# Mutating a nanobody against a molybdopterin synthase sulfur carrier subunit

The starting design is a nanobody modelled across the strands and adjoining loops of the molybdopterin synthase sulfur carrier subunit from Candidatus Hadarchaeia.

Target: MPKVKVKYYLTFKEITGKREEEIDLNGEGTVDELLKLLIKKYGKRFESSILDENKQLSPYIRILVNEKETDTKAKLGENDVVYILFPPSGGNEVR

Starting nanobody: QVQLQESGGGLVQAGGSLRLSCAASGNSDLLEVMGWYRQAPGKEREFVAAIIVRVILNYADSVKGRFTISRDNAKNTVYLQMNSLKPEDTAVYYCASGFGDYWGQGTQVTVSS

The predicted pose of the binder on its target:
């Protein structure tokens, strides 16, 4: 079963209390399955930060796997690095 | 654990260009996300642009089409190419890693009319 490294920034670093962690994937290793595992592990705060009101990935979330931006259907392999990003929005002052 | 040093600021006429550089060193895991922020006198620090590794993340609306963030990973250097400068771009520009986990000392950019 593939182990992946997830890297957290901003809100996700606050929610998880971590800059990074290794996650063991079950069965088919997709980004979608990784997100389901993380929602189970970290609960509603994580879910609310990553999903919209329709329980779909928020359009403001960017996901990179090994330096390439992907969608939730991308397959993950052993030692892949996954970035889950909610980048600063344009035009607003930094909080 | 990281060191960030900006350079390239200065005085420039409106409509002109400047290129800012940020030399970065230290723990490479902390340097994956790099960005530029700015603070004008009397205002809060604001986001300008960010890049993760090689992927441009976002630009502030006020600079889109005029500013370009880029990165030379071999030199651990991040750049901000600023074109069509306006007086309202006058500010101290800061390089940051991790969306503000670490900051440089800043470089002054002054755009005269």
């Amino acid at each position: 079963m593939p182990k992946v490294k997830v890297k957290y920034y901003l809100t996700f670093k606050e929610i998880t209390g971590k800059r990074e962690e290794e996650i063991d994937l079950n069965g088919e290793g997709t980004v979608d399955e990784l997100l389901k595992l993380l929602i189970k592990k970290y609960g509603k705060r994580f879910e609310s930060s990553i999903l919209d009101e329709n329980k779909q990935l928020s359009p403001y979330i960017r996901i990179l796997v090994n330096e390439k931006e992907t969608d939730t259907k991308a397959k993950l392999g052993e030692n892949d690095v996954v970035y889950i990003l909610f980048p600063p929005s344009g035009g607003n002052e930094v909080r | 654990q990281v060191q960030l040093q900006e350079s390239g600021g200065g005085l420039v006429q409106a409509g002109g260009s400047l290129r800012l550089s940020c030399a970065a060193s230290g723990n490479s895991d902390l340097l994956e996300v790099m960005g530029w922020y700015r603070q004008a006198p009397g205002k809060e620090r604001e986001f300008v642009a960010a890049i993760i590794v090689r992927v441009i993340l976002n630009y502030a609306d006020s600079v889109k089409g005029r500013f370009t963030i880029s990165r030379d990973n071999a030199k651990n250097t991040v750049y901000l190419q600023m074109n069509s400068l306006k007086p309202e771009d006058t500010a101290v520009y800061y390089c940051a890693s991790g969306f503000g986990d670490y900051w440089g000392q800043g470089t002054q950019v002054t755009v005269s009319s």

Numbering is sequential along each chain and follows no antibody scheme. CDR1 sits against target K7, Y9 and Y83, while CDR2 covers target R62, L64, E67 and L85. CDR3 reaches target Y9, L10, K13 and P88, and the framework meets the target's C-terminal tail.

All structures and binding changes described here are computed predictions, not measurements. Each round mutates the parent, meaning the best nanobody so far.

## Round 1: V33->D and N58->Q

In the parent, V33 of CDR1 rests against target Y9, and N58 of CDR2 hydrogen-bonds to the backbone of target P88. The pair is predicted to be strongly deleterious. The variant cannot be placed reliably, so contacts offer no explanation, though burying a charge beside an aromatic ring may be costly.

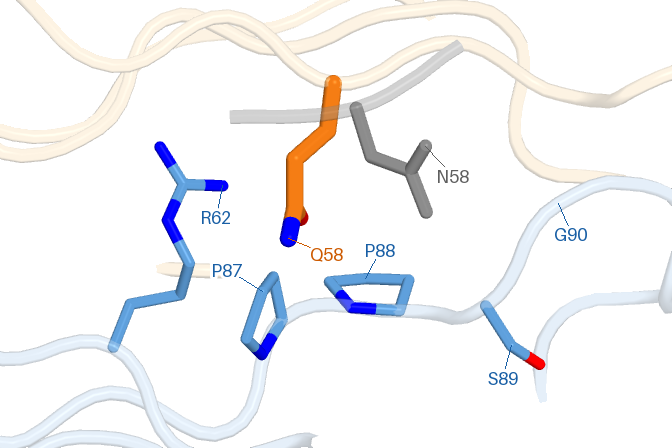
N58->Q, overlaid on the parent's pose near target R62 and P87 to G90, with the old side chain gray, the new one orange and target residues blue. Here and below, any dashes link polar atoms that lie close in one sampled model; a bond that most other predictions lack is treated as absent in the text.

## Round 2: L30->I and F99->N

L30 of CDR1 touches target R19, and F99 of CDR3 lies among target Y9, L10 and P88. Predicted binding is much weaker. I30 only grazes target R19. N99 touches target L10 and hydrogen-bonds to its backbone, but gives up the other partners, suggesting that a small amide cannot replace the ring's broad nonpolar surface.

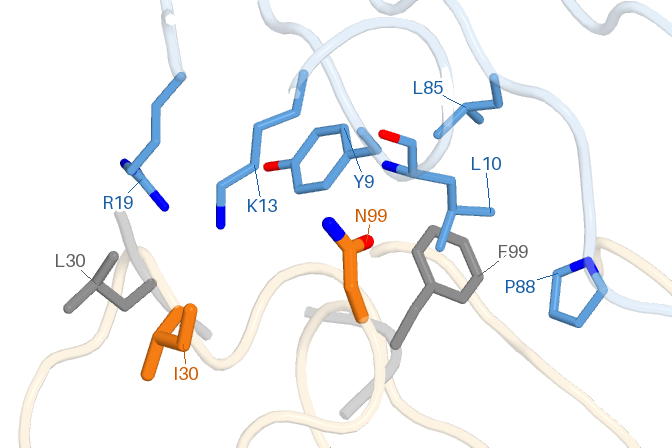
F99->N and L30->I with target Y9, L10, R19 and P88.

## Round 3: L30->S and E32->N

L30 leans on target R19, while E32, also in CDR1, forms a salt bridge with target K7 and hydrogen bonds with target Y9 and Y83. The variant underperforms in silico. S30 has no stable partner, and N32 keeps only the bond to target Y83. Losing the charge pair probably contributes.

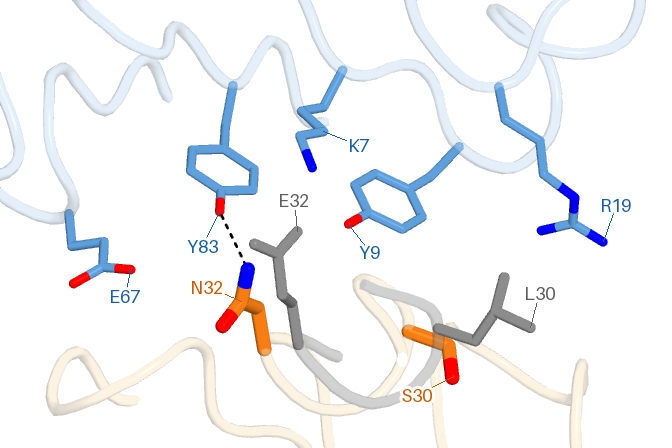
E32->N and L30->S with target K7, Y9, R19 and Y83.

## Round 4: V33->A and N58->I

These mutations replace the valine on target Y9 and the asparagine bonded to target P88. The result is a large predicted loss. A33 still touches target Y9, and I58 meets target P87, P88 and G91, but the pose shifts and binder I56 loses its backbone bond to target R62. Nonpolar contact may be a poor substitute for a hydrogen bond that positions CDR2.

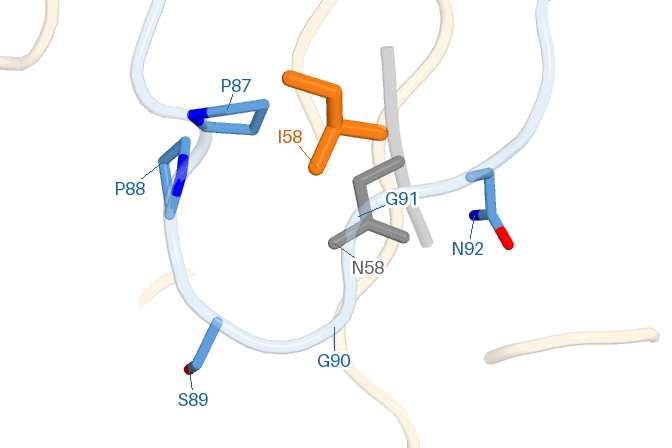
N58->I beside target P87 to N92.

## Round 5: V33->D and D101->Y

V33 contacts target Y9, and D101 of CDR3 forms a salt bridge with K13 on a target helix. The variant is predicted to bind far worse. No dependable pose emerges, as in round 1, which casts suspicion on the shared D33 without isolating it.

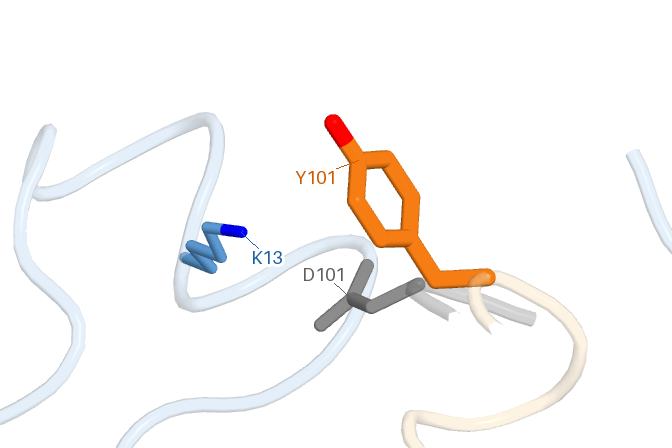
D101->Y with target K13.

## Round 6: D29->S and E32->D

D29 of CDR1 pairs with target K7 but lies near the like-charged target E20. E32 engages target K7, Y9 and Y83. The pair is predicted to be beneficial, and the variant becomes the parent.

S29 makes a backbone hydrogen bond with target K7. D32 keeps the salt bridge and the contacts with target Y83, though not the bond to target Y9. A plausible reading is that repulsion is relieved while the lysine retains an acidic partner.

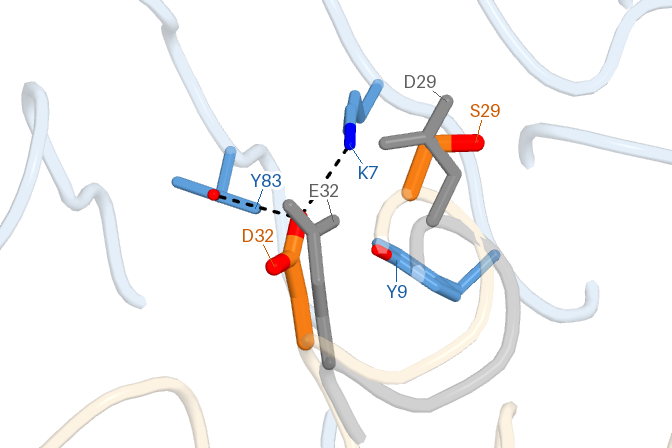
E32->D and D29->S with target K7, Y9 and Y83.

## Round 7: D32->L and V33->Y

D32 holds target K7 and Y83, next to V33 on target Y9. Predicted binding is far weaker, and the variant's placement is uncertain. Lost charge and added bulk are possible causes, but there are no trustworthy contacts to check.

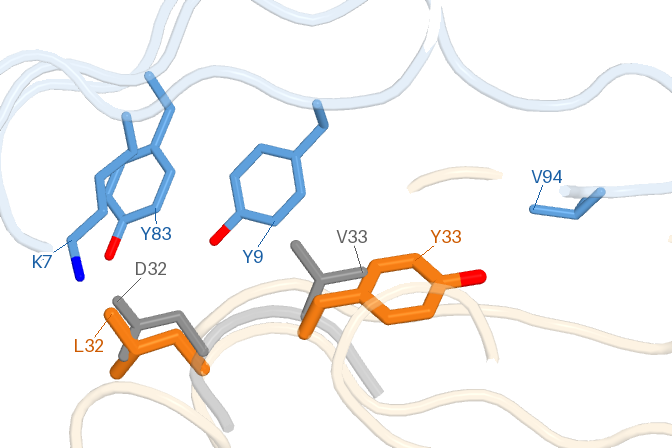
D32->L and V33->Y with target K7, Y9 and Y83.

## Round 8: V33->I and V53->S

V33 sits on target Y9, and V53 of CDR2 touches target E67. The variant outperforms the parent in silico, and both mutations carry forward.

I33 reaches target L85 as well as Y9, S53 stays against target E67, and binder D32 gains a hydrogen bond to target Y9. Binder I52 and F99 leave target L85, and binder R54 loses a salt bridge with target E67. Isoleucine may fill the nonpolar space better, while serine may suit its acidic neighbour.

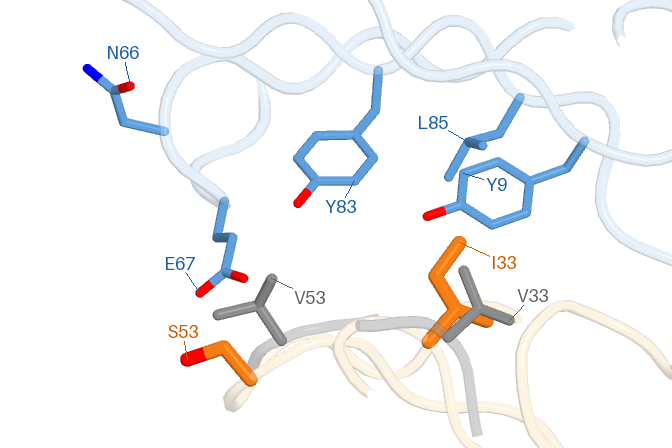
V33->I and V53->S with target Y9, E67, Y83 and L85.

## Round 9: D32->Y and L57->I

D32 links target K7, Y9 and Y83. L57 of CDR2 makes a backbone bond with target R62 and covers target L85 and P87. A large predicted loss follows. Y32 lies against target E67 instead, I57 has no lasting contact, and neighbouring CDR2 contacts disappear. Either mutation could be loosening the interface.

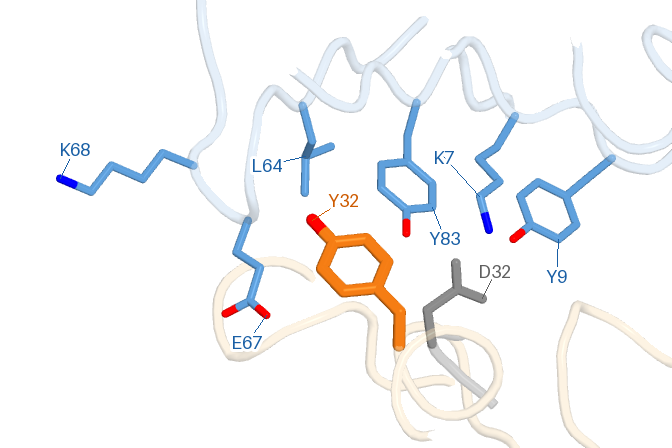
D32->Y with target K7, Y9, E67 and Y83.

## Round 10: I33->P and F99->Q

I33 touches target Y9 and L85, while F99 spans target Y9, L10, P87 and P88. The variant underperforms severely in silico. With no reliable pose, one can only speculate that proline distorts CDR1 or that glutamine covers too little nonpolar surface.

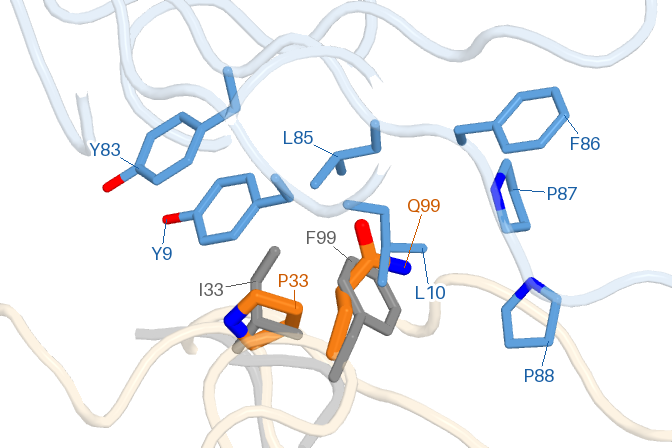
F99->Q and I33->P with target Y9, L10, L85, P87 and P88.

## Round 11: I33->V and N58->G

I33 bridges target Y9 and L85, and N58 bonds to the target P88 backbone. Predicted binding is weaker. V33 keeps only target Y9, G58 makes no consistent contact, and binder D32 loses its bond to target Y9. Both the isoleucine's reach and the asparagine's amide may therefore be useful.

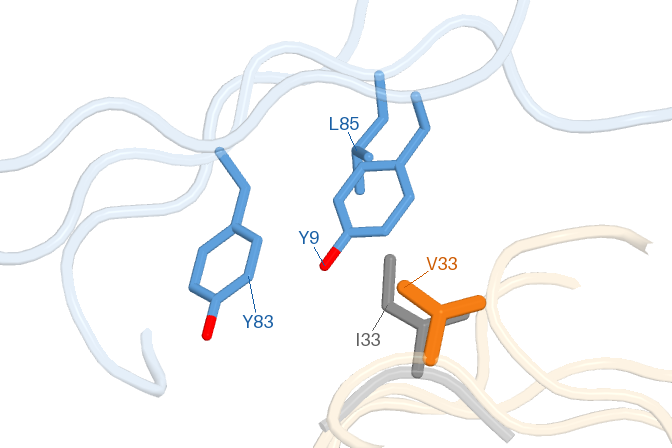
I33->V with target Y9, Y83 and L85.

## Round 12: D32->W and I52->L

D32 engages target K7, Y9 and Y83, and I52 of CDR2 lies against target E67 and Y83. The pair is predicted to be highly deleterious. L52 keeps those partners and adds target L64, whereas W32 touches only target E67. The resemblance to round 9 makes position 32 the likelier cause.

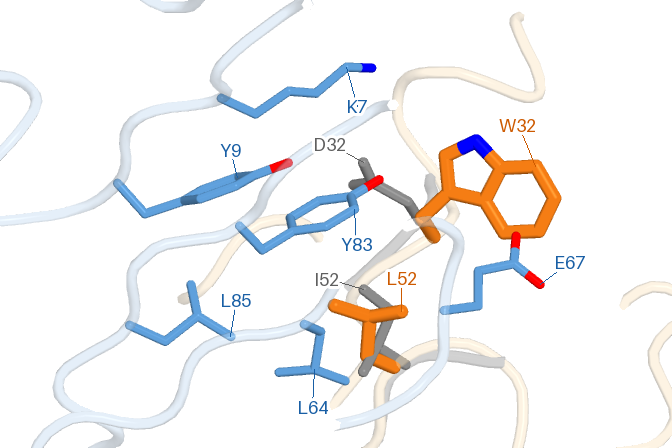
D32->W and I52->L with target K7, Y9, L64, E67 and Y83.

## Round 13: G98->M and Y102->F

In CDR3, G98 brushes target Y9 and Y102 has marginal contact with target R19. The variant is predicted to bind much worse. M98 now presses on target Y9, F102 stays peripheral, and binder F99 loses target P87. These modest changes do not explain the size of the loss.

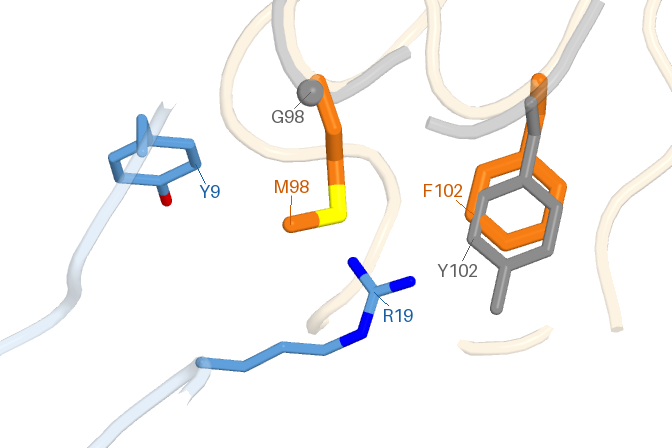
G98->M and Y102->F with target Y9 and R19.

## Round 14: S53->Y and F99->Q

S53 touches target E67, and F99 covers target Y9, L10, P87 and P88. The outcome is a predicted loss. Y53 adds packing and a hydrogen bond with target Y83, but Q99 retains only target L10. As in round 2, a polar side chain seems unable to replace the phenylalanine.

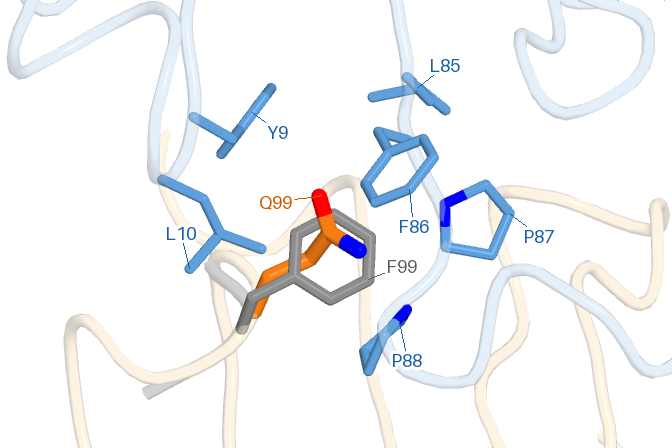
F99->Q with target Y9, L10, P87 and P88.

## Round 15: S53->V and D101->K

S53 sits by target E67, and D101 forms salt bridges with target K13 and R19. Predicted binding is far weaker. V53 still touches target E67, but K101 finds no stable partner and the nanobody shifts. Earlier parents carried V53, so charge reversal beside basic target residues is the more plausible cause.

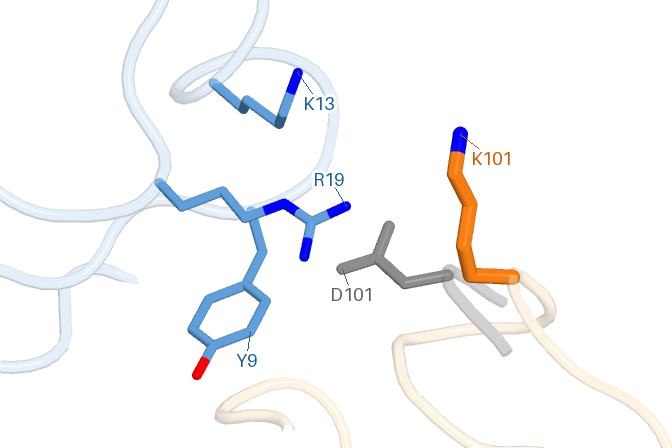
D101->K with target Y9, K13 and R19.

## Round 16: D32->N and G98->I

D32 bonds with target K7, Y9 and Y83, while G98 lies at the edge of target Y9. The variant underperforms in silico. N32 hydrogen-bonds to target E67 and Y83 but lacks the salt bridge, I98 contacts target Y9, and binder I33 loses target L85. Together with round 3, this suggests that hydrogen bonding cannot make up for the missing charge.

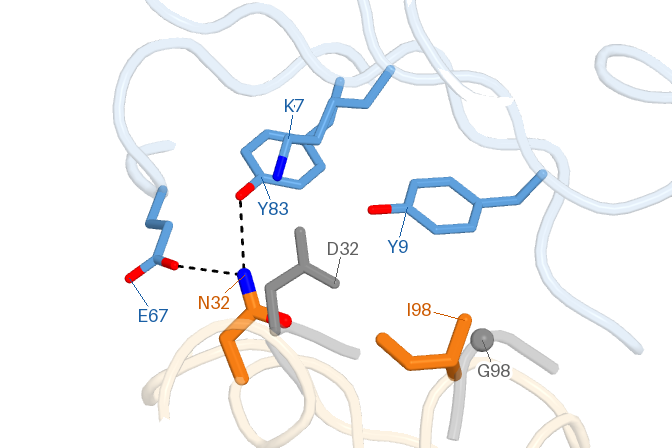
D32->N and G98->I with target K7, Y9, E67 and Y83.

## Round 17: I33->M and G98->K

I33 rests on target Y9 and L85, and G98 skims target Y9. The pair gives a large predicted loss. M33 keeps only target Y9, which K98 also touches while bringing positive charge near target R19. Repulsion may contribute, although the uncharged replacements at 98 also accompany losses, hinting that the loop needs glycine's size or flexibility.

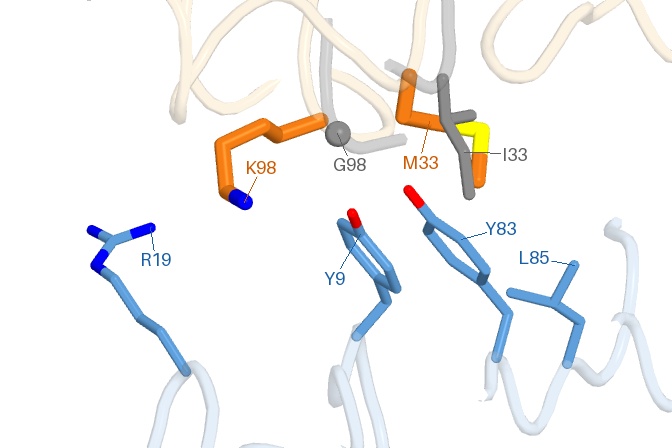
I33->M and G98->K with target Y9, R19, Y83 and L85.

## The best design and what the target favors

The best design is the round 8 variant, carrying D29->S, E32->D, V33->I and V53->S. It is predicted to bind far better than the starting nanobody, and its interface is modelled with confidence.

Final nanobody: QVQLQESGGGLVQAGGSLRLSCAASGNSSLLDIMGWYRQAPGKEREFVAAIISRVILNYADSVKGRFTISRDNAKNTVYLQMNSLKPEDTAVYYCASGFGDYWGQGTQVTVSS

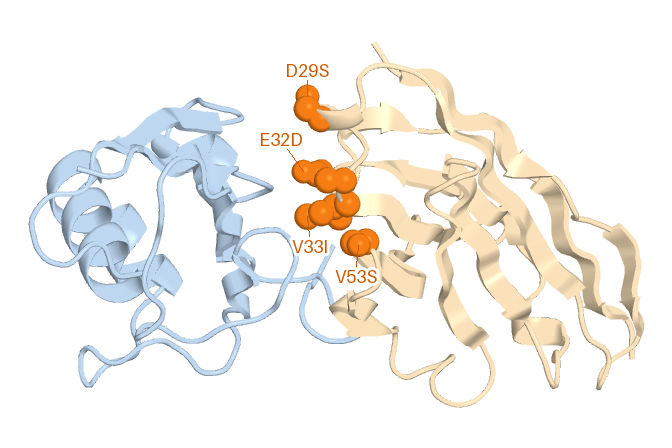
The final complex, with the target pale blue, the nanobody pale orange and side chains that differ from the start as orange spheres.

Because mutations come in pairs, preferences at single positions are inferences. In CDR1, the predictions favor a short acid at 32 to engage target K7, Y9 and Y83, with isoleucine at 33 to span target Y9 and L85. In CDR3, they favor phenylalanine at 99 against target Y9, L10, P87 and P88, and an acid at 101 facing target K13 and R19. In CDR2, they favor keeping the backbone bonds from 56 and 57 to target R62, and an asparagine at 58 for the target P88 backbone. Small, neutral serine appears to suit 29 and 53, near target E20 and E67 respectively.

The predictions disfavor neutral or bulky residues at 32, departures from isoleucine or valine at 33, amides at 99, positive charge at 101 and large side chains in place of G98. New contacts at the expense of these features bring no predicted gain.